Designing an antibody against an archaeal OB domain

The target is an OB domain-containing protein from a Theionarchaea archaeon, and the sequence used may be just one domain of it. The binding site is a patch of strands and loops, rich in aromatic and polar side chains, with a helix at its edge.

Target sequence: MRWEDNIPVINWRDAHKYYNQYVIVEGTIVDTFNSGNVCFLNFHTDYQYFTAVIFACDFPGFLMSPEVFYCGKKVYIIGIIKEYNGSPEIIVKTPQQIRVIRKGGWLYRLQ

Starting antibody Fv, heavy and light variable domains: VH: QVQLQQPGAEVVKPGASVRLSCKASGYTFTDYTMNWVKQRPGQGLEWIGNINTEEGSTNHNEKFKSKATLTADTSSSTAYMQLSSLTSDDSAVYYCARIRGNPRYFLYWGQGTTLTVSS VL: DVQMTQSPASLSVSVGETVTITCRASENIDYFLAWYQQKQGKSPQLLVYAVDNLAAGVPSRFSGSGSGTQYSLKINSLQSEDFGSYYCQHMKGHIATFGSGTKLEIK

Here is the predicted structure of the unmutated complex.
């Protein structure tokens, strides 16, 4: 999946300003939770801020448990920001919507 | 080691106001929304409202909008609830409770303050 | 606004029995349902979260279930320490709602 160069890149703290918009959200996943039915990849400890949500029907598309793999990672997440239960979120259906930013990985993006 | 410390009891006269406190320790106070819950003797739990401790925004159960004012003091890591125009119906135990985060269930509870409104 | 109707309001049972407590929501509440246990004179404690996930240290004799508008807490082989009150809870947006409660008493 290729990401178009004209898609806005926003910080996770600003996600509430972009409801119903297709964006790339940047941040560090600081907390994760998987109930077996839903997985949260949280960018803040509190619930009122941006989160990425993976539903159980999409878990098989991930090679590892997403709550284990993505915890602590700095990422870009692409998708439409929706308001769900009072908080901004992106529903992630495939791992291609998440790009992990590695130390030194910025070179590939800038090119 | 998360602790929410509340005074055990408060006694006040009808018509007065009281400010109940909830002092947080063992975590970063501004990282989690704080909730308040009322329980009258022999009765169930009623959610009063919450406060985003970082931004100061509040949400209330409609029943308590005019009764309860929620504030937070980040320098002392303390959440406050002021109850106004007290009546005997306000005699209850009041709990503060911190969310887990997301998902937003109440993981940590204070021991509660027993408020007695008595002439 | 979500209404949470809990039944029964009270129940008198013996140690060793199996108990089921139900909670009915006025609308679909998805995975945002928790159960709390409150022993007399104590603060409530989280028992079950996200419908069917046990909180840390909760014995396996407790189980949660349900979907849509109907949810249940089951206690198999009741122990003396299980007597107290039980509350379901949902949070829609920023607004929390507790069920009416179930008092579980020794027979």

Residues are numbered sequentially along each chain, without a standard antibody scheme. Every structure and outcome here is computed, and nothing has been measured. Each trial makes one or more swaps in the parent, meaning the best design so far, and is compared with it.

1. Problem: What does light-chain K92D, a charge reversal in CDR-L3, do? Solution: The variant comes out far behind in the prediction and is dropped. The lysine only grazes target N85, yet with aspartate the model finds no reliable placement for the antibody. So faint a contact does not explain the loss, though the new charge may disturb the loop.

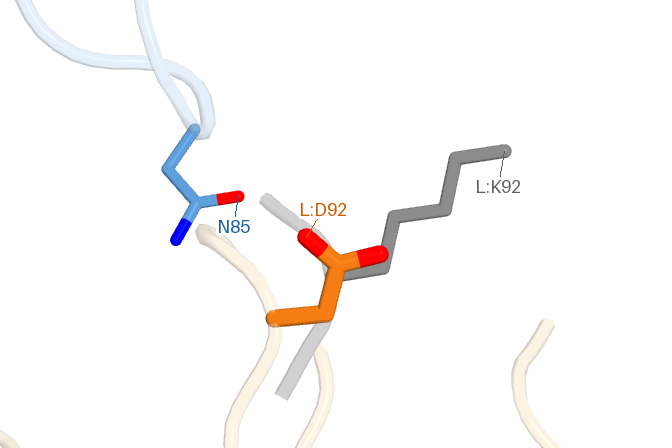
Light-chain K92D beside target N85, with the old side chain gray, the new one orange and target residues blue. Here and below, any dashes link polar atoms that lie close in one sampled model; the description keeps to bonds found in a majority of the models.

2. Problem: How does light-chain Y31W in CDR-L1 fare? Solution: It is predicted to bind better and becomes the parent. The tyrosine has no lasting hold on the target, whereas tryptophan rests against target V38 and F40. Its larger ring plausibly reaches this hydrophobic patch more readily. Elsewhere, heavy-chain N102 gains a hydrogen bond to target T51, while light-chain M91 leaves target Y47.

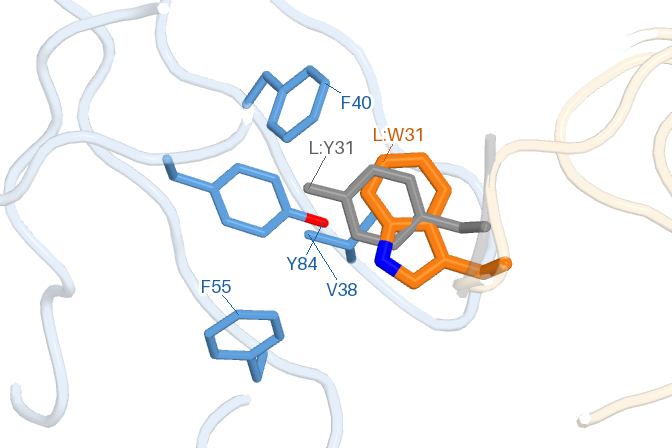
Light-chain Y31W with target V38, F40, F55 and Y84.

3. Problem: What follows from light-chain I29N in CDR-L1 together with light-chain Y49L in the framework? Solution: The pair outperforms the parent in silico, and both swaps are kept. The asparagine brushes target Y84 and N85, where isoleucine made no regular contact. Leucine lies against target F33, as tyrosine did. Light-chain A50 now also meets F33, and light-chain W31 reaches target F55. The light chain may sit more snugly, but neither swap can take sole credit.

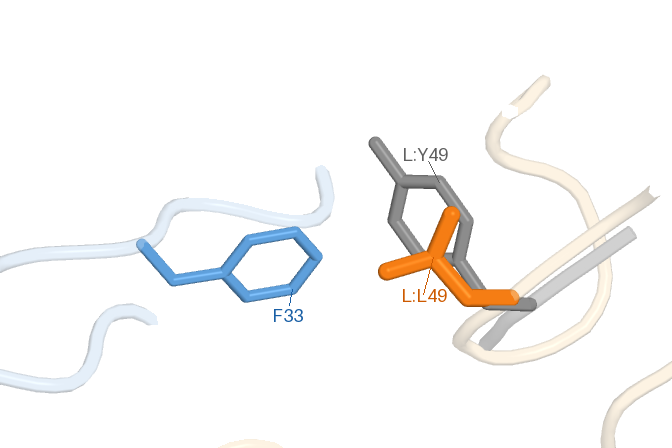
Light-chain Y49L next to target F33.

4. Problem: How do light-chain F32I in CDR-L1 and A50V in CDR-L2 compare with the parent? Solution: Predicted affinity is lower, so neither is kept. Isoleucine still meets target Y84 and N85, and valine adds target S35 to the alanine's contact with target F33. However, light-chain W31 loses target F55, and light-chain H94 loses a hydrogen bond to the backbone of target G86. The branched side chains may fit less well, shifting their neighbours.

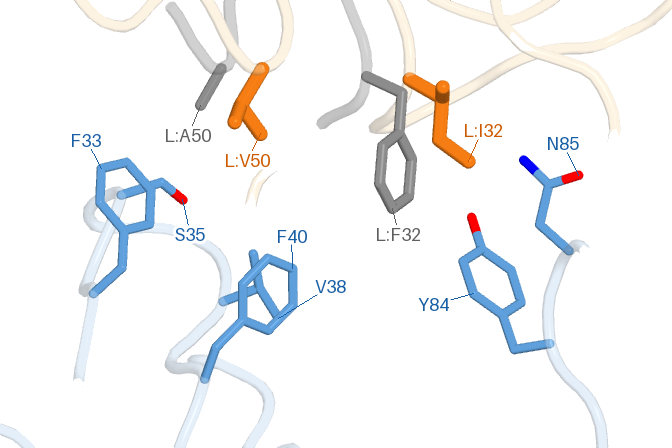
Light-chain F32I and A50V among target F33, S35, F40, Y84 and N85.

5. Problem: What happens with heavy-chain E54L in CDR-H2? Solution: The variant is predicted to bind far worse, and the parent stays. Glutamate forms a salt bridge with target R13 and a hydrogen bond with target Y49. Leucine can make neither and only skims Y49. Since this swap comes alone, it is good evidence that the model favors a carboxylate facing that arginine.

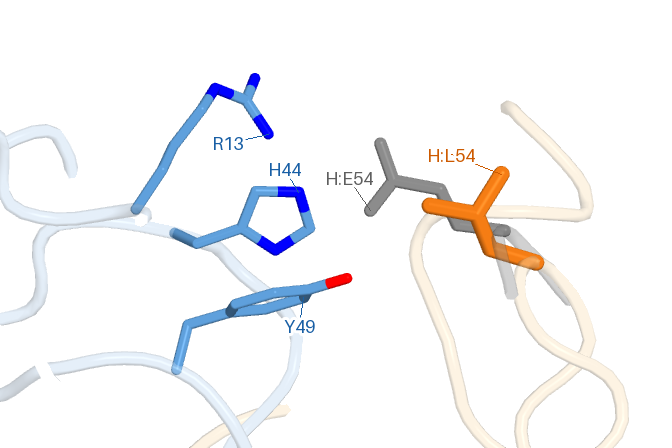
Heavy-chain E54L with target R13, H44 and Y49.

6. Problem: Do light-chain N29V and W31Y, both in CDR-L1, change the picture? Solution: Predicted affinity is about level, and the parent is retained. Valine gives up the asparagine's faint contacts. Tyrosine touches target V38, F40 and Y84, where the parent's tryptophan touches V38, F55 and Y84, and light-chain D30 gains a hydrogen bond to Y84. In this setting tyrosine can evidently reach the patch too, so tryptophan is not indispensable.

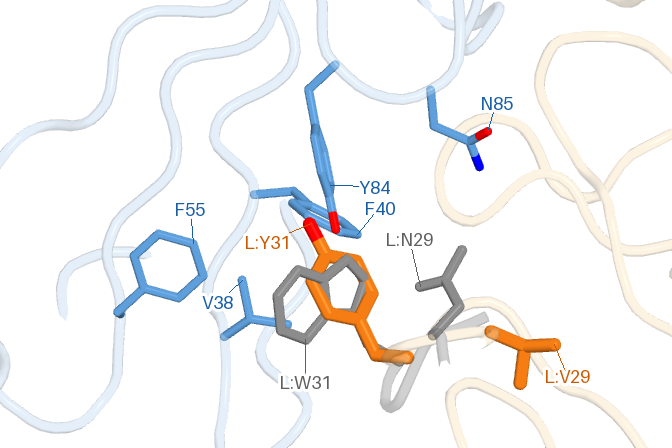
Light-chain W31Y and N29V near target V38, F40, F55, Y84 and N85.

7. Problem: What about heavy-chain I99A in CDR-H3 combined with light-chain W31Y? Solution: This variant underperforms badly in silico and is discarded. Isoleucine lies against target D46 and Y47, which alanine no longer reaches, and heavy-chain G101 loses its backbone hydrogen bond with Y47. The tyrosine meets target N37 and V38 but misses F55 and Y84. Because W31Y is tolerated in trial 6, suspicion falls on I99A, although it is not tested alone.

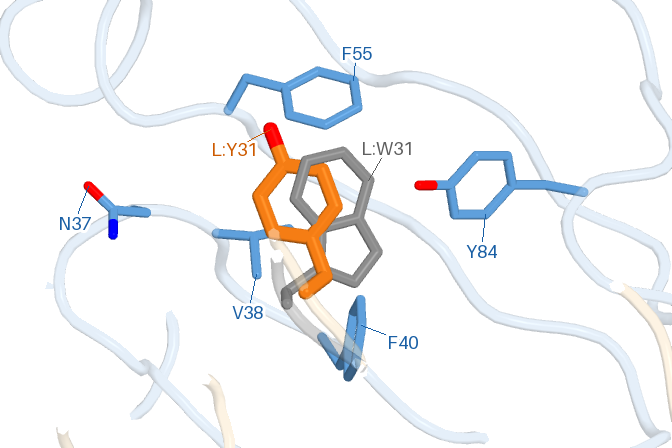
Light-chain W31Y with target N37, V38, F40, F55 and Y84.

8. Problem: What is the effect of heavy-chain N50D in CDR-H2 with P103Y in CDR-H3? Solution: By the model, the variant is much less likely to bind, and it is set aside. In the parent, the proline nestles against target F33 and F40, while the asparagine just reaches target Y47. The variant has no trustworthy pose. Trading a compact, rigid proline for a bulky ring could disrupt the loop, but the added charge could also be responsible.

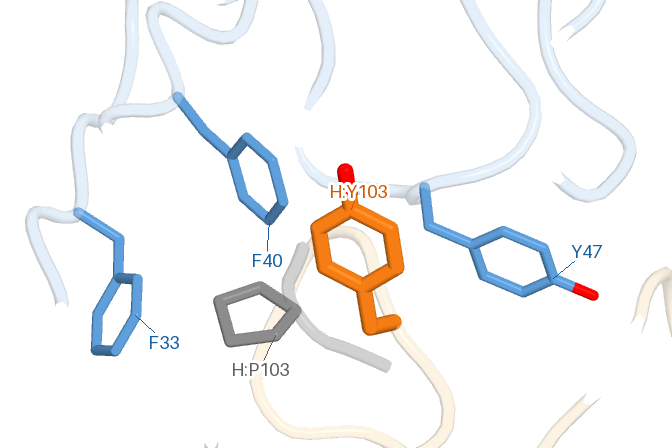
Heavy-chain P103Y overlaid on the parent's pose, with target F33, F40 and Y47.

9. Problem: How do heavy-chain R100Q and G101K, which move a positive charge one place along CDR-H3, perform? Solution: They come out far behind in the prediction and are not kept. The arginine pairs with target D31 and leans on target F33, and glutamine does neither. Lysine takes over the salt bridge, but the backbone hydrogen bond at heavy-chain 101 moves from target Y47 to T45. Heavy-chain I99 and N102 also lose contacts, suggesting that a replacement salt bridge cannot make up for a displaced loop.

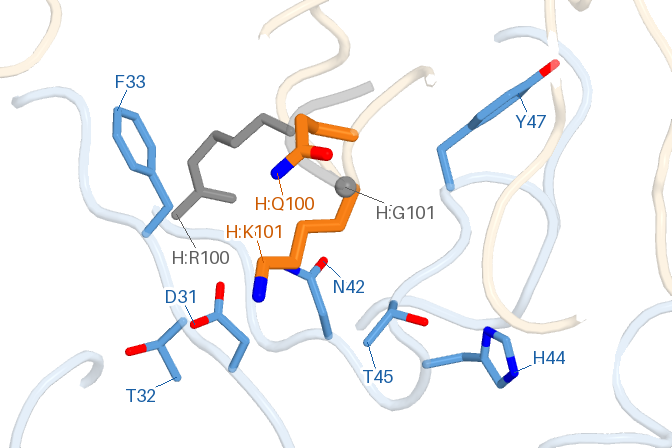
Heavy-chain R100Q and G101K with target D31, F33, T45 and Y47.

10. Problem: Where do heavy-chain Y32H in CDR-H1 and G101T in CDR-H3 leave the design? Solution: Predicted affinity is much lower, and the parent stands. Histidine keeps the tyrosine's contact with target T45, adds a hydrogen bond to it and touches target D46. Threonine bonds to the backbone of target H44 and T45, replacing the glycine's link to target Y47. Meanwhile, heavy-chain D31 and T33 lose hydrogen bonds to the T45–D46 stretch. The new contacts seem to displace more useful ones.

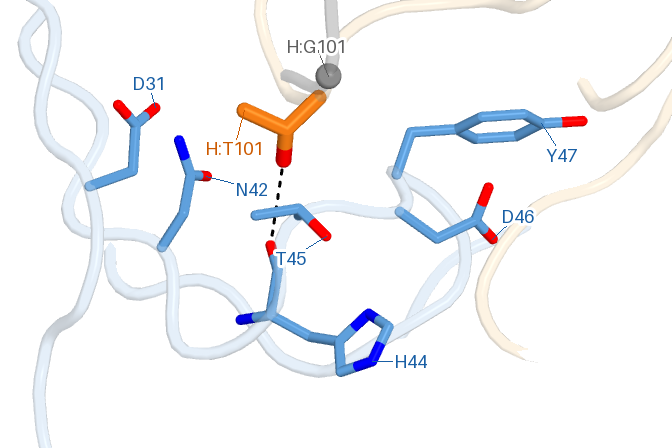
Heavy-chain G101T beside target H44, T45, D46 and Y47.

11. Problem: What comes of heavy-chain E54F in CDR-H2 plus G101N in CDR-H3? Solution: The pair is predicted to bind far worse and is dropped. Phenylalanine only brushes target R13 and Y49, forfeiting the salt bridge and hydrogen bond, as leucine does in trial 5. Asparagine meets target N42, H44 and T45 but loses the backbone bond to target Y47. Lysine and threonine lose it too, hinting that this arrangement has room only for glycine.

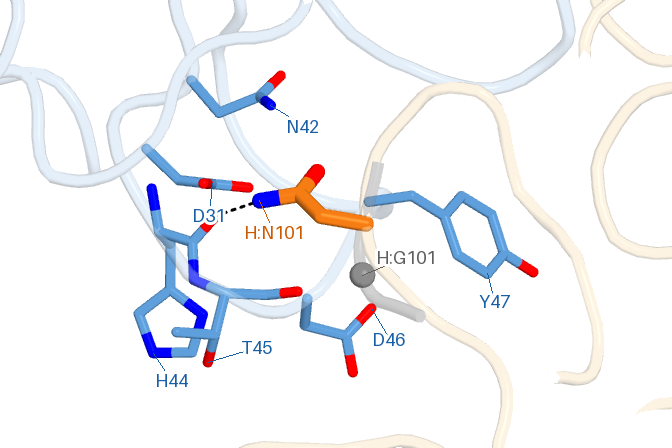
Heavy-chain G101N beside target N42, H44, T45 and Y47.

12. Problem: How does the design respond to heavy-chain R100H in CDR-H3 with light-chain N29D in CDR-L1? Solution: It underperforms by a wide margin in silico, so both swaps are discarded. Neither new residue keeps a hold on the target. Histidine, shorter and mostly uncharged, loses the arginine's salt bridge to target D31 and its contact with target F33. That looks the likelier cause, since the light-chain asparagine has only faint contacts to lose.

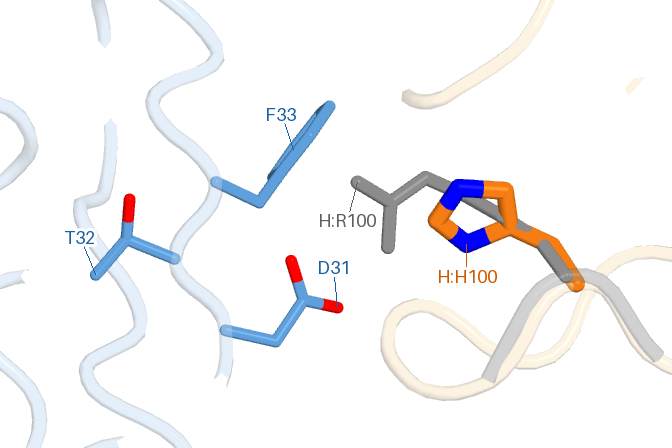
Heavy-chain R100H with target D31, T32 and F33.

13. Problem: What does heavy-chain G56D in CDR-H2 do? Solution: The prediction is essentially unchanged, and the swap is not carried forward. Neither glycine nor aspartate engages the target, although nearby heavy-chain E54 gains a hydrogen bond to target H44. An extra negative charge appears tolerable here, where it has no target partner.

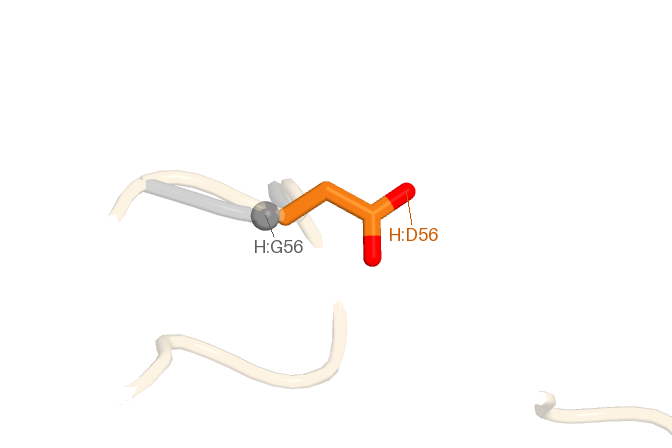
Heavy-chain G56D, with no target residue close enough to be drawn.

14. Problem: How do heavy-chain R100G in CDR-H3 and light-chain L49Y in the framework fare together? Solution: The model makes this variant far less likely to bind, and the parent remains. No dependable pose emerges. Both original side chains rest on target F33, and the arginine also pairs with target D31. Tyrosine at light-chain 49 is compatible with a pose in the starting design, so removing the arginine and loosening its loop is the more plausible cause.

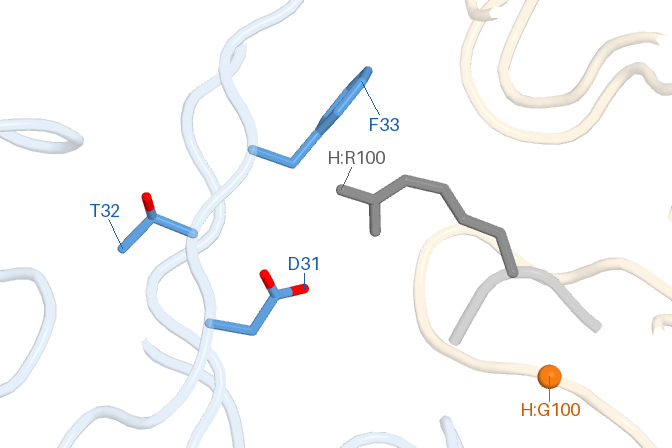
Heavy-chain R100G with target D31, T32 and F33.

15. Problem: What results from heavy-chain F29L in CDR-H1 and Y105H in CDR-H3? Solution: The pair comes out ahead in the prediction and becomes the parent. Neither position has a persistent target contact before or after, so direct contacts do not explain the gain. The swaps may adjust how the loops sit: heavy-chain D31 now presses on target T45, light-chain W31 on target N37, and light-chain F32 on target F40. Heavy-chain N102 gives up a backbone hydrogen bond to target N42.

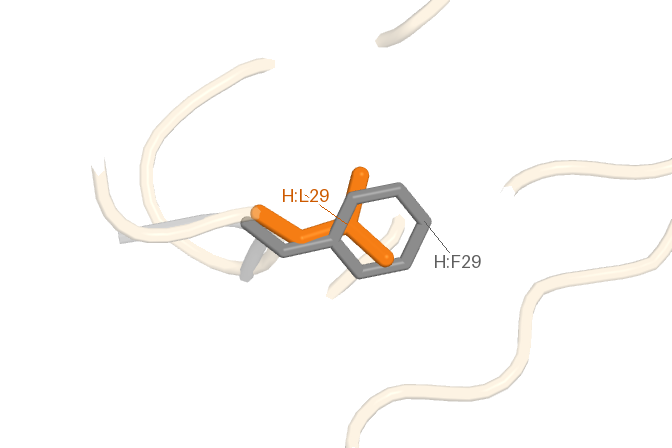
Heavy-chain F29L, with no target residue near enough to be shown.

16. Problem: What happens when heavy-chain T30P in CDR-H1 accompanies light-chain L49Y in the framework? Solution: Predicted affinity is lower, and neither swap is kept. Proline grazes target H44 just as threonine does, and tyrosine meets target F33 just as leucine does. Light-chain N53, however, loses its contact with F33. The bulkier tyrosine may crowd that corner, or proline may constrain its loop, and this trial cannot separate the two.

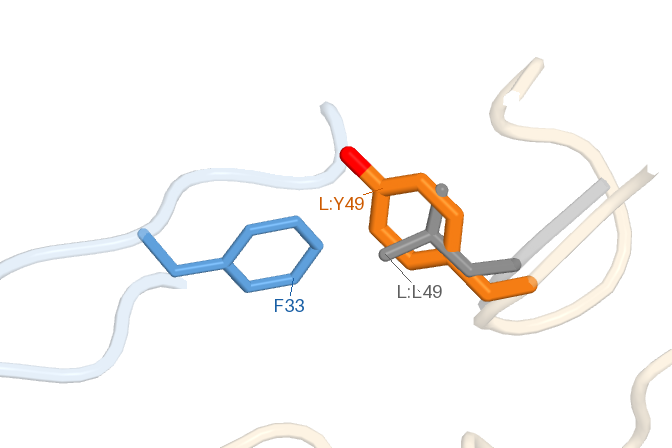
Light-chain L49Y next to target F33.

17. Problem: How do heavy-chain N50Q in CDR-H2 and light-chain N53D in CDR-L2 compare with the parent? Solution: The variant is predicted to bind worse and is set aside. The longer glutamine turns a faint contact with target Y47 into a hydrogen bond. Aspartate still touches target F33 and S35 but loses the asparagine's hydrogen bond to the S35 backbone, plausibly because a carboxylate cannot donate one. Light-chain F32 also leaves target F40.

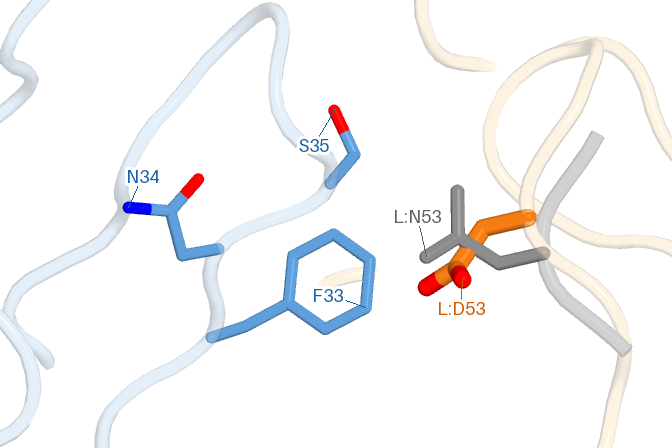
Light-chain N53D with target F33, N34 and S35.

18. Problem: What is the result of heavy-chain Y32M in CDR-H1 with N52D in CDR-H2? Solution: The pair comes out far behind in the prediction and is dropped. Methionine keeps the tyrosine's contact with target T45 and adds target D46. Aspartate retains the hydrogen bond to target Q48 but loses the close fit against it and the bond to target Y49. Heavy-chain D31 also loses its grip on T45 and D46. Either swap could unsettle the fit along this target loop.

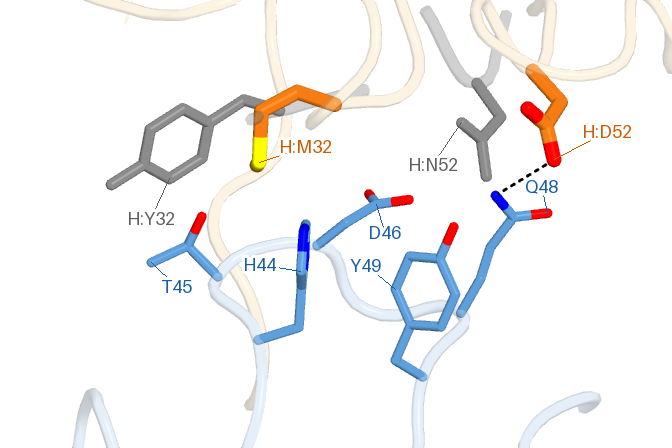
Heavy-chain Y32M and N52D with target T45, D46, Q48 and Y49.

The best design overall comes from trial 15 and carries light-chain I29N, Y31W and Y49L with heavy-chain F29L and Y105H. It is predicted to bind far better than the starting antibody, and its interface is modelled with confidence.

Final sequences: VH: QVQLQQPGAEVVKPGASVRLSCKASGYTLTDYTMNWVKQRPGQGLEWIGNINTEEGSTNHNEKFKSKATLTADTSSSTAYMQLSSLTSDDSAVYYCARIRGNPRHFLYWGQGTTLTVSS VL: DVQMTQSPASLSVSVGETVTITCRASENNDWFLAWYQQKQGKSPQLLVLAVDNLAAGVPSRFSGSGSGTQYSLKINSLQSEDFGSYYCQHMKGHIATFGSGTKLEIK

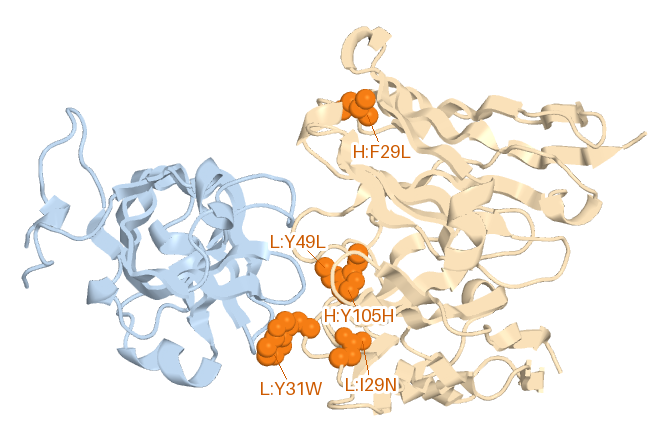
The whole final complex, with the target pale blue, the binder pale orange and the side chains that differ from the start as orange spheres.

For this target, the predictions favor opposite charges facing two residues: heavy-chain E54 against target R13, and heavy-chain R100 against target D31. Along the target loop from T45 to Y49, they favor a close hydrogen-bonded fit from heavy-chain D31, T33 and N52, with heavy-chain Y32 and I99 supplying bulk and G101 leaving room for a backbone bond to Y47.

On the hydrophobic surface, the predictions favor heavy-chain P103 against target F33 and F40, light-chain L49 against F33, and aromatic rings at light-chain 31 and 32 across target V38, F40 and Y84. Tryptophan suits light-chain 31, though tyrosine can serve in some settings. Light-chain N53 offers a neutral amide to the backbone of target S35.

The clearest swaps to avoid, by the model, are light-chain K92D and heavy-chain E54L, each costly alone. Replacing heavy-chain R100 or G101, shrinking heavy-chain I99, and putting aspartate at heavy-chain 50 or 52 or light-chain 53 are also disfavored, though that evidence comes only from paired swaps.